An arginine on a helix of the target, an exonuclease domain-containing protein from Kordiimonadaceae, sits where both chains of an antibody Fv meet it. The starting design surrounds it with aromatic rings, backbone hydrogen bonds and a negative charge. All structures and binding effects described here are predicted by computer, not measured at the bench.

Target sequence: MNCYLCIDLEATSRRSGLLVEMEAIELGVVAVDESGVTIGEYQSYIKPKFTELTNYSTSIHNITQSALDSALYLPAVLREFQQWMATLPNTPTRWYSWGSYDIRQLELDAGPERWNVALNLPEHLNAKKLFQKNQLKKGRQVGLKKALNLVGCEFVGQKHSALDDARNIACLFEFFHTNERAQN

Starting design: VH: EVQLVESGPALVKPTQTLTLTCSFSGFSNPKQDNIISWIRQPPGKALEWLALILSSGKRAYITYSSSLKTRLTISKDTSKSQVVLTMTNMDPVDTATYYCARLYWYIDDDVDKLDLWGRGTLVTVSS VL: QPVLTQPPSASGTPGQRVTISCSGSSSLSELDDFSWYQQVPGTAPKLLIYGDDERPSGVPDRFSGSKSATSASLAISGLQSEDEADYYCAAFGQTITFVTVFGGGTKLTVL

Predicted structure:
């Protein structure tokens, strides 16, 4: 039985939209089976080292400095995340995010210019692009809320909570997931 | 009216170090990433990607072609509007037109494209 | 490292439809969207297609792109003499590296 991850991040700043000025500060993860049924969840705040939390970002995701002050730095969060993944029935073979931002931010943060640690994640697939190609066929990619509405669902929970966003990505699993091909 | 302009020597000798500058102007949207790529094209041959720099202010992320990594250095000039590429130990096979180009990617658009190219500069390496 | 393969040449007569293919090696799953570039002799490349099938402003709608699991195609309908050029496909890595892979190019001749 294969297992898959849906992941979302929140970051220190999104005003400029420039990756090098941002840093992940919340990791939200939902594990699903092949049918899209949730089999586990993981959430952690991540203490920033290289950027600062701004009033702008707090206005979006409501993450406070006090929450970040008590959080672990990324290397320790990644170790906890690996331990949590080991509790799943099977090793995840893919992870999905809504867009390419999340993989690019994680690779920047874990990369040689910052923490220089391994992510140890399986293959990444962009659920936003997969949803567009599977369901919309043509036209532009859509945001998570609009994608939910198009399949007759409403967003559940708090927008810009990493775990709630990951839960809503997982609700769309049947609409973007494709069978594994030549991969294990 | 966004522009990229390459500058550098038209002729270098084998073993010398090539230094190229990409000057950019007219970028009016401060929210777009400044991702500058270097690409070369030997006469009559295909395009070859060399390096990329993703930069904002004091921060940068840099990627090199794996086959040329030991010979390439890319940096942002302390002036705000230039990217510099150096390539060591030039050889006649490195004769090419060198382009700088913008790779456009914005978090909300989530598409990649080389939407803006300089005119290119021919660098000849002769013995 | 992924390799993109294009036919070295293609040809057509004015008014015809021409298709140029771009096939990937076994590493295509690590690559993101395909794009296409036109290079008229003596000039810099120009973006024709991005995101597999999107046209930038100013590119005529007779240019179109498509993608299957392992290959991409550029189609030119209503072929014109000014379409005589070299055509390159490209793909980008989905990671922060933005690794760029170009195809070998296709010389299109308009007869």
């Amino acid at each position: 039985m294969n297992c898959y991850l849906c992941i979302d991040l929140e970051a220190t700043s999104r005003r400029s939209g420039l990756l090098v000025e941002m840093e992940a500060i919340e990791l939200g993860v939902v594990a699903v089976d092949e049918s899209g049924v949730t089999i586990g969840e993981y959430q952690s705040y991540i203490k920033p080292k290289f950027t600062e939390l701004t009033n702008y970002s707090t206005s979006i995701h409501n993450i406070t400095q006090s929450a970040l002050d008590s959080a672990l730095y990324l290397p320790a969060v990644l170790r906890e995340f690996q331990q949590w993944m080991a509790t799943l029935p099977n090793t995840p073979t893919r992870w999905y995010s809504w867009g390419s931002y999340d993989i690019r931010q994680l690779e920047l943060d874990a990369g040689p210019e910052r923490w220089n640690v391994a992510l140890n994640l399986p293959e990444h697939l962009n659920a936003k692009k997969l949803f567009q190609k599977n369901q919309l066929k043509k036209g532009r990619q859509v945001g998570l809320k609009k994608a939910l509405n198009l399949v007759g669902c409403e967003f559940v929970g708090q927008k810009h909570s990493a775990l709630d966003d990951a839960r809503n990505i997982a609700c769309l699993f049947e609409f973007f997931h494709t069978n594994e091909r030549a991969q294990n | 009216e966004v522009q990229l302009v390459e500058s550098g020597p038209a002729l270098v000798k084998p073993t010398q170090t090539l230094t190229l500058t990409c000057s950019f102007s007219g970028f009016s949207n401060p929210k777009q990433d400044n991702i500058i790529s270097w690409i070369r094209q030997p006469p009559g041959k295909a395009l070859e990607w060399l390096a990329l720099i993703l930069s904002s202010g004091k921060r940068a992320y840099i990627t090199y072609s794996s086959s040329l990594k030991t010979r390439l250095t890319i940096s942002k000039d302390t002036s705000k509007s230039q990217v510099v590429l150096t390539m060591t130990n030039m050889d006649p096979v490195d004769t090419a037109t060198y382009y700088c180009a913008r790779l456009y990617w914005y978090i909300d658009d989530d598409v990649d494209k080389l939407d803006l190219w300089g005119r290119g500069t021919l660098v000849t390496v002769s013995s | 490292q992924p390799v993109l393969t294009q036919p070295p040449s293609a040809s057509g007569t004015p008014g015809q439809r021409v298709t140029i293919s771009c096939s990937g090696s076994s590493s295509l799953s690590e690559l993101d969207d395909f794009s296409w570039y036109q290079q008229v002799p003596g000039t810099a490349p120009k973006l024709l297609i991005y995101g597999d099938d999107e046209r930038p402003s100013g590119v005529p709608d007779r240019f179109s792109g498509s993608k299957s699991a392992t290959s991409a195609s550029l189609a030119i309908s209503g072929l014109q003499s000014e379409d005589e050029a070299d055509y390159y496909c490209a793909a980008f890595g989905q990671t922060i590296t933005f690794v760029t892979v170009f195809g070998g190019g296709t010389k299109l001749t308009v007869l």

Numbering is sequential along each chain. Antibody residues are marked VH or VL, and unmarked residues belong to the target.

The arginine is Arg104. It forms a salt bridge with VH Asp112, lies against VH Trp105, VL Ile96 and VL Phe98, and hydrogen bonds to the CDR-L3 backbone. On one side, CDR-H2 covers Val20 and Glu21. On the other, VL aspartates pair with Lys129 and Lys133. Each round applies several swaps to the incumbent, the best design so far.

Round 1 changes VH Ser56 to Tyr, VH Asp112 to Gln and VL Asp33 to Trp, and is predicted to bind far worse. The swaps remove the charges that pair with Arg104 and Lys129, and put a large ring where a small serine hydrogen bonds to Glu21. Any of these could hurt, but no reliable pose emerges to show which.

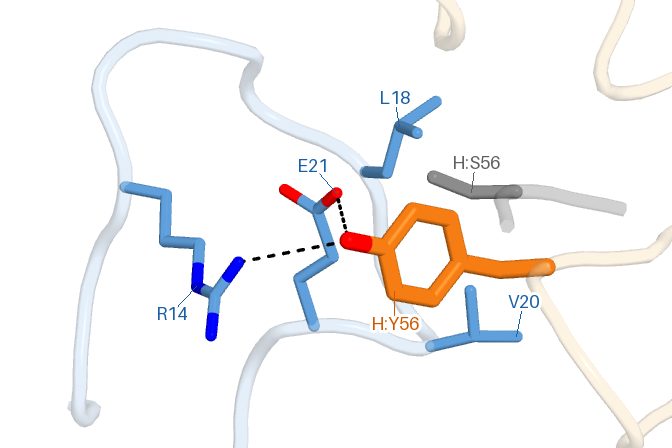
VH Ser56 to Tyr near Val20 and Glu21, with the old side chain gray, the new one orange and target residues blue. Each close-up shows one of several predicted models, with close polar atoms joined by dashes; the discussion ignores those that don't recur across predictions.

Round 2 takes VH Tyr61 to Glu, VH Asp112 to Trp and VL Phe98 to Leu. The set is computed to be strongly unfavorable. The old residues cover Leu108 and give Arg104 both a countercharge and an aromatic face. Removing that support is a plausible cause, though the variant's placement is uncertain.

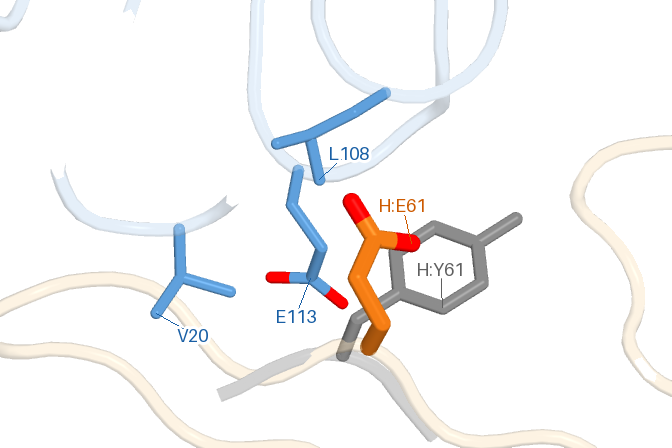
VH Tyr61 to Glu, overlaid on the incumbent's pose, with Val20, Leu108 and Glu113.

With VL Ser29 to Asn, VL Asp33 to Leu, VL Gly93 to Asn and VL Phe98 to Tyr, round 3 is predicted to bind much worse. Leucine cannot keep the salt bridge to Lys129, and replacing glycine may strain the backbone that bonds to Arg104. Without a trustworthy structure, both explanations remain guesses.

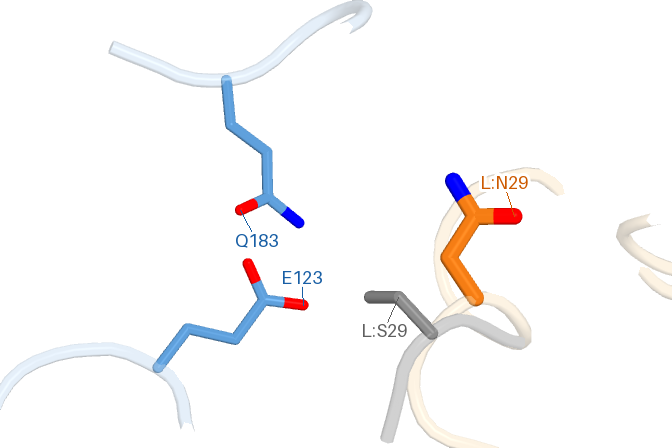
VL Ser29 to Asn, overlaid on the incumbent's pose, with Glu123 and Gln183.

Round 4 combines VH Ser55 to Asp, VH Tyr61 to Ala, VH Ile107 to Leu and VL Asp33 to Phe, and is computed to be highly unfavorable. In the incumbent, VH Ile107 nestles against Gly17, Met22 and Tyr101. The swaps reshape that side chain, remove the ring on Leu108 and take a charge partner from Lys129. The new contacts cannot be modelled with confidence.

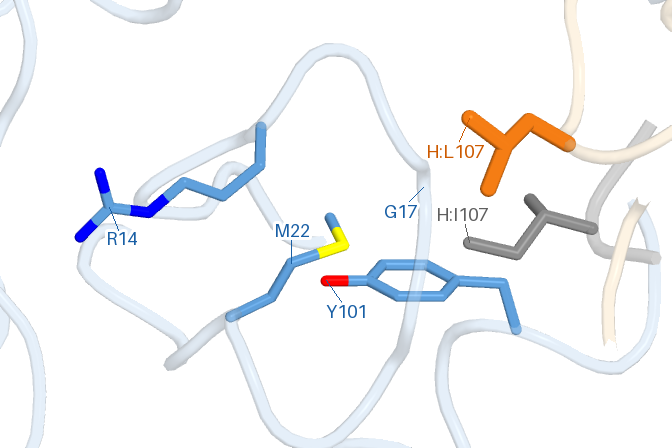
VH Ile107 to Leu among Arg14, Gly17, Met22 and Tyr101.

In round 5, the swaps are VH Ser55 to Asp, VH Ile107 to Val, VL Gly51 to Phe and VL Phe98 to His. This variant is predicted to bind worse. Valine, one carbon smaller, keeps Tyr101 but loses Gly17 and Met22. VL Phe51 gains contact with Lys129 and Gln141, VL His98 stays on Arg104, and VH Asp55 finds no lasting partner. Thinner packing at VH 107 may contribute to the loss.

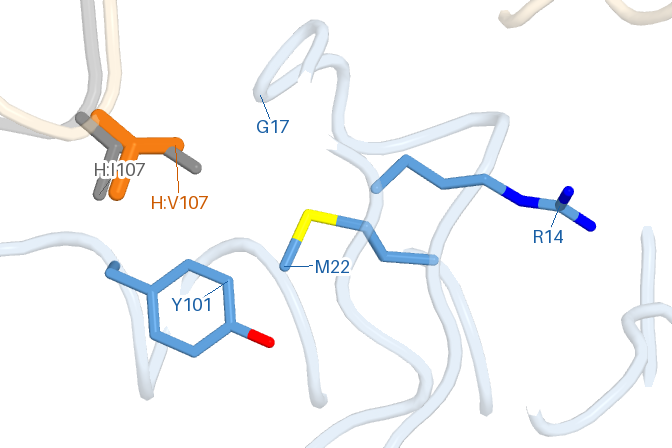
VH Ile107 to Val beside Gly17, Met22 and Tyr101.

Round 6 changes VH Arg59 to Tyr, VH Tyr61 to Asn and VL Asp32 to Tyr, and is predicted to bind about as well as the incumbent. VH Tyr59 preserves the arginine's contact with Val20 and its hydrogen bond to the Phe50 backbone, without placing a positive charge near Arg114. VH Asn61 still reaches Leu108. VL Tyr32 lets go of Lys129, while VL Leu31 picks up Leu125 and Leu130. Gains and losses may cancel, and the swaps are not kept.

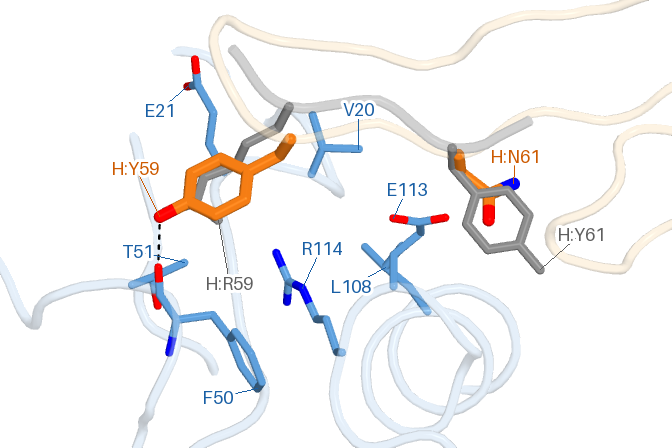
VH Arg59 to Tyr and VH Tyr61 to Asn, with Val20, Phe50, Leu108 and Arg114.

VH Arg59 to Met, VH Tyr61 to Trp and VL Asp52 to Gly make up round 7, which is computed to be roughly neutral. Methionine lies along Val20 and Glu21, and tryptophan spans Glu107 and Leu108. This added packing may offset the loss of the Phe50 hydrogen bond and of the salt bridges from VL Asp52 to Lys133 and VL Asp32 to Lys129. The starting design remains the incumbent.

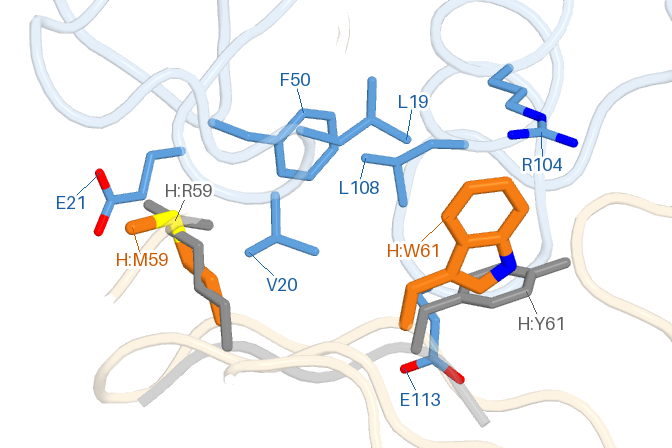
VH Arg59 to Met and VH Tyr61 to Trp, with Val20, Glu21, Phe50 and Leu108.

Round 8 brings VH Asp33 to Phe, VH Leu54 to Thr, VH Arg59 to Trp and VL Ser29 to Leu. The result is predicted to bind far worse. Although VH Phe33 reaches Leu19 as well as Leu18, VH Trp59 only grazes Val20 and loses the bond to Phe50. The antibody shifts, and VH Ser56 parts from Glu21. The bulky indole may fit poorly where a flexible arginine lay.

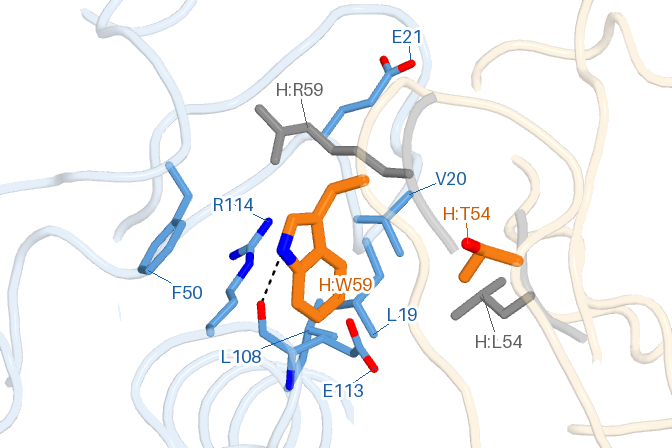
VH Arg59 to Trp and VH Leu54 to Thr, with Val20, Glu21, Phe50 and Arg114.

Round 9 takes VH Asp33 to Phe, VH Lys58 to Ser and VH Asp108 to Glu, and is computed to be favorable. Neither VH Phe33 nor VH Ser58 holds a lasting target contact, and VH Glu108 keeps the same backbone hydrogen bond to Lys128. Elsewhere, VH Arg59 gains a bond to the Val20 backbone, while VL Asp32 loses its salt bridge. The contacts do not readily explain the gain, which may be indirect. This variant becomes the incumbent.

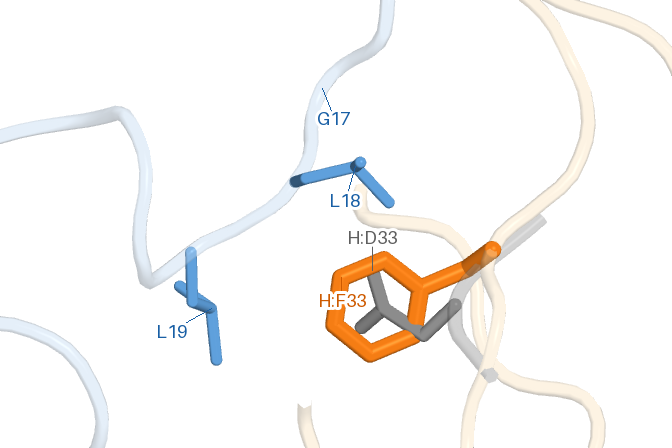
VH Asp33 to Phe, with Gly17, Leu18 and Leu19.

With VH Ala60 to Ser, VL Leu28 to Ile, VL Asp52 to Gln and VL Thr95 to Ser, round 10 is predicted to bind better. VL Asp52 has no steady partner in the incumbent, whereas the longer, neutral glutamine rests against Gln132 and hydrogen bonds to it. VL Ser95 gives up packing against Glu107 but retains its backbone bond to Arg104. The other swaps leave their contacts unchanged. The glutamine pairing is an attractive explanation, though it is not tested alone. All four swaps carry forward.

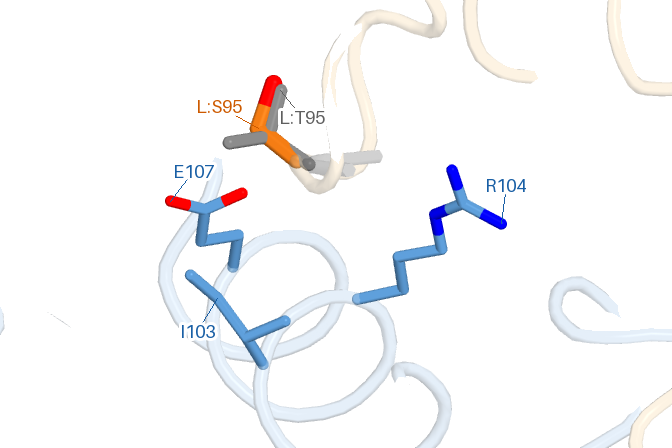
VL Thr95 to Ser beside Ile103, Arg104 and Glu107.

Round 11 combines VH Arg59 to Gly, VH Ile107 to Glu and VL Ile96 to Leu. Together they are computed to be strongly unfavorable. Glycine gives up the bonds to Val20 and Phe50, and its backbone engages Glu113 instead. VH Glu107 retains only Tyr101, perhaps because a carboxylate suits this nonpolar patch poorly. VL Leu96 preserves the isoleucine's contacts, but the pose moves and VH Ser56 loses Glu21.

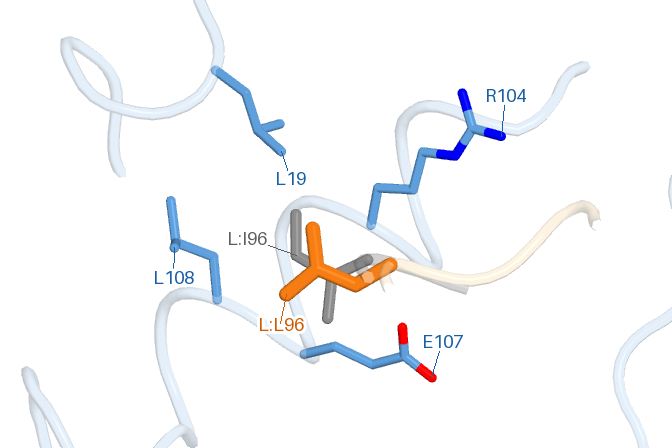
VL Ile96 to Leu, with Leu19, Arg104, Glu107 and Leu108.

Round 12 changes VH Leu54 to Ile, VH Arg59 to Gly and VL Ile96 to Leu, and is predicted to bind worse. The two conservative swaps alter little at the interface. The arginine's hydrogen bonds vanish, however, and VH Ser56 slides from Glu21 to Val20. This suggests that the long side chain helps hold CDR-H2 in place.

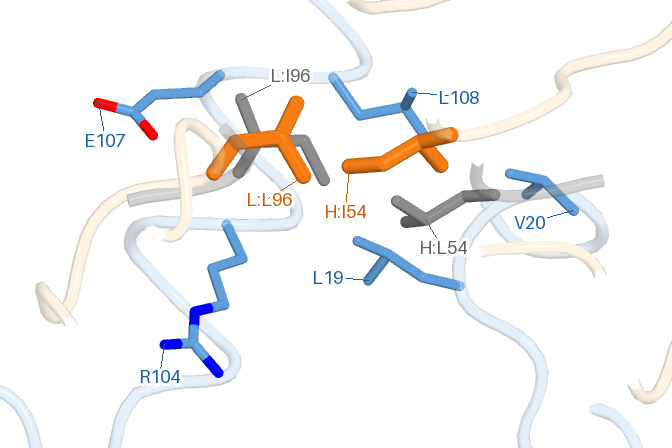
VL Ile96 to Leu and VH Leu54 to Ile, with Leu19, Val20, Arg104 and Leu108.

For round 13, the swaps are VH Leu54 to Ile, VH Arg59 to Gly and VL Gln52 to Asp. The design is predicted to bind much worse. VH Ile54 settles against Val20, but glycine only brushes it. VL Asp52 trades Gln132 for a salt bridge to Lys133, while VL Glu54 loses Arg140 and VH Asp110 loses Gln141. Disturbing both flanks may explain the larger penalty than in round 12.

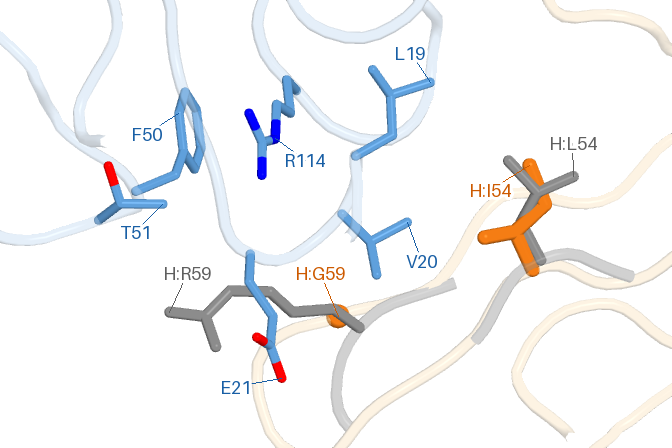
VH Arg59 to Gly and VH Leu54 to Ile, with Val20, Glu21, Phe50 and Arg114.

Round 14 takes VH Ser56 to Ile, VH Arg59 to His, VH Tyr61 to Arg and VL Glu54 to Phe, and is computed to be unfavorable. The pose shifts as the new CDR-H2 side chains leave Val20, Glu21 and Phe50 and gather around Glu113, where VH Arg61 forms a salt bridge. VL Phe54 still touches Arg140, with VL Asp53 taking over the charge pairing. The new contacts apparently do not repay those lost.

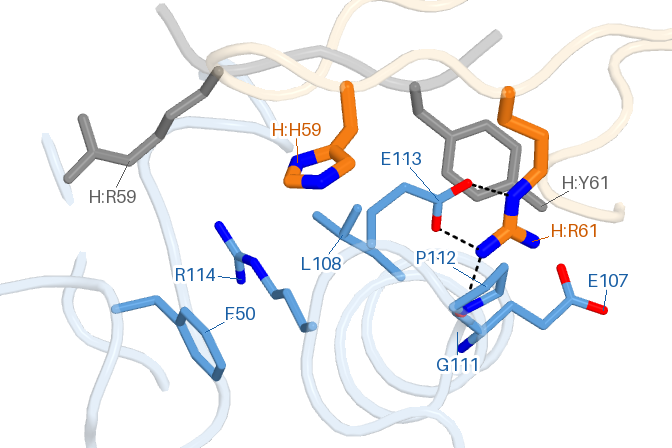
VH Tyr61 to Arg and VH Arg59 to His, with Phe50, Glu107, Leu108 and Glu113.

The best design is the one from round 10, which carries the swaps of rounds 9 and 10 and is predicted to bind far better than the start.

Final design: VH: EVQLVESGPALVKPTQTLTLTCSFSGFSNPKQFNIISWIRQPPGKALEWLALILSSGSRSYITYSSSLKTRLTISKDTSKSQVVLTMTNMDPVDTATYYCARLYWYIEDDVDKLDLWGRGTLVTVSS VL: QPVLTQPPSASGTPGQRVTISCSGSSSISELDDFSWYQQVPGTAPKLLIYGQDERPSGVPDRFSGSKSATSASLAISGLQSEDEADYYCAAFGQSITFVTVFGGGTKLTVL

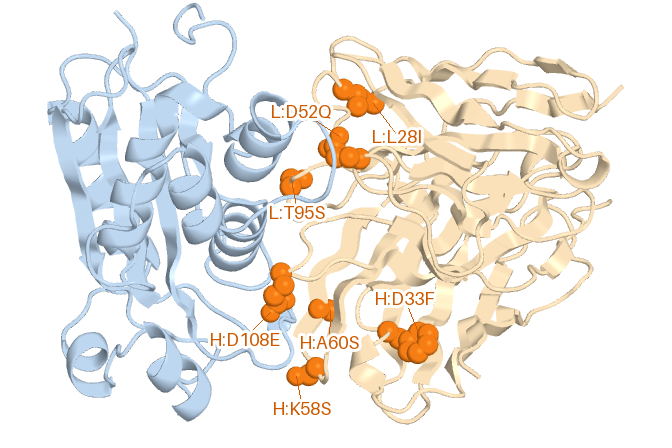
The final complex, with the target pale blue, the antibody pale orange and side chains that differ from the start as orange spheres.

What does this target want? The predictions favor keeping Arg104 enclosed, with an acid at VH 112, aromatic rings at VH 105 and VL 98, a branched hydrophobe at VL 96 and the CDR-L3 backbone close by. Next door, they favor VH Ile107 against Met22 and Tyr101, with VH Asp110 bonding to Ser100 and Asn126.

On the VH flank, the preferred arrangement has a small hydroxyl at VH 56 for Glu21 and a side chain at VH 59 that lies along Val20. Arginine does this despite nearby Arg114, and tyrosine and methionine appear tolerated. On the VL flank, it pairs VL Asp33 with Lys129, VL Gln52 with Gln132 and VL Glu54 with Arg140, while the VL Asp32 salt bridge seems dispensable.

Because the swaps come in groups, each single-position lesson is an inference. Still, the predictions disfavor designs that remove the acid at VH 112 or VL 33, replace VH Ile107, put glycine, histidine or tryptophan at VH 59, or pull CDR-H2 away from Glu21.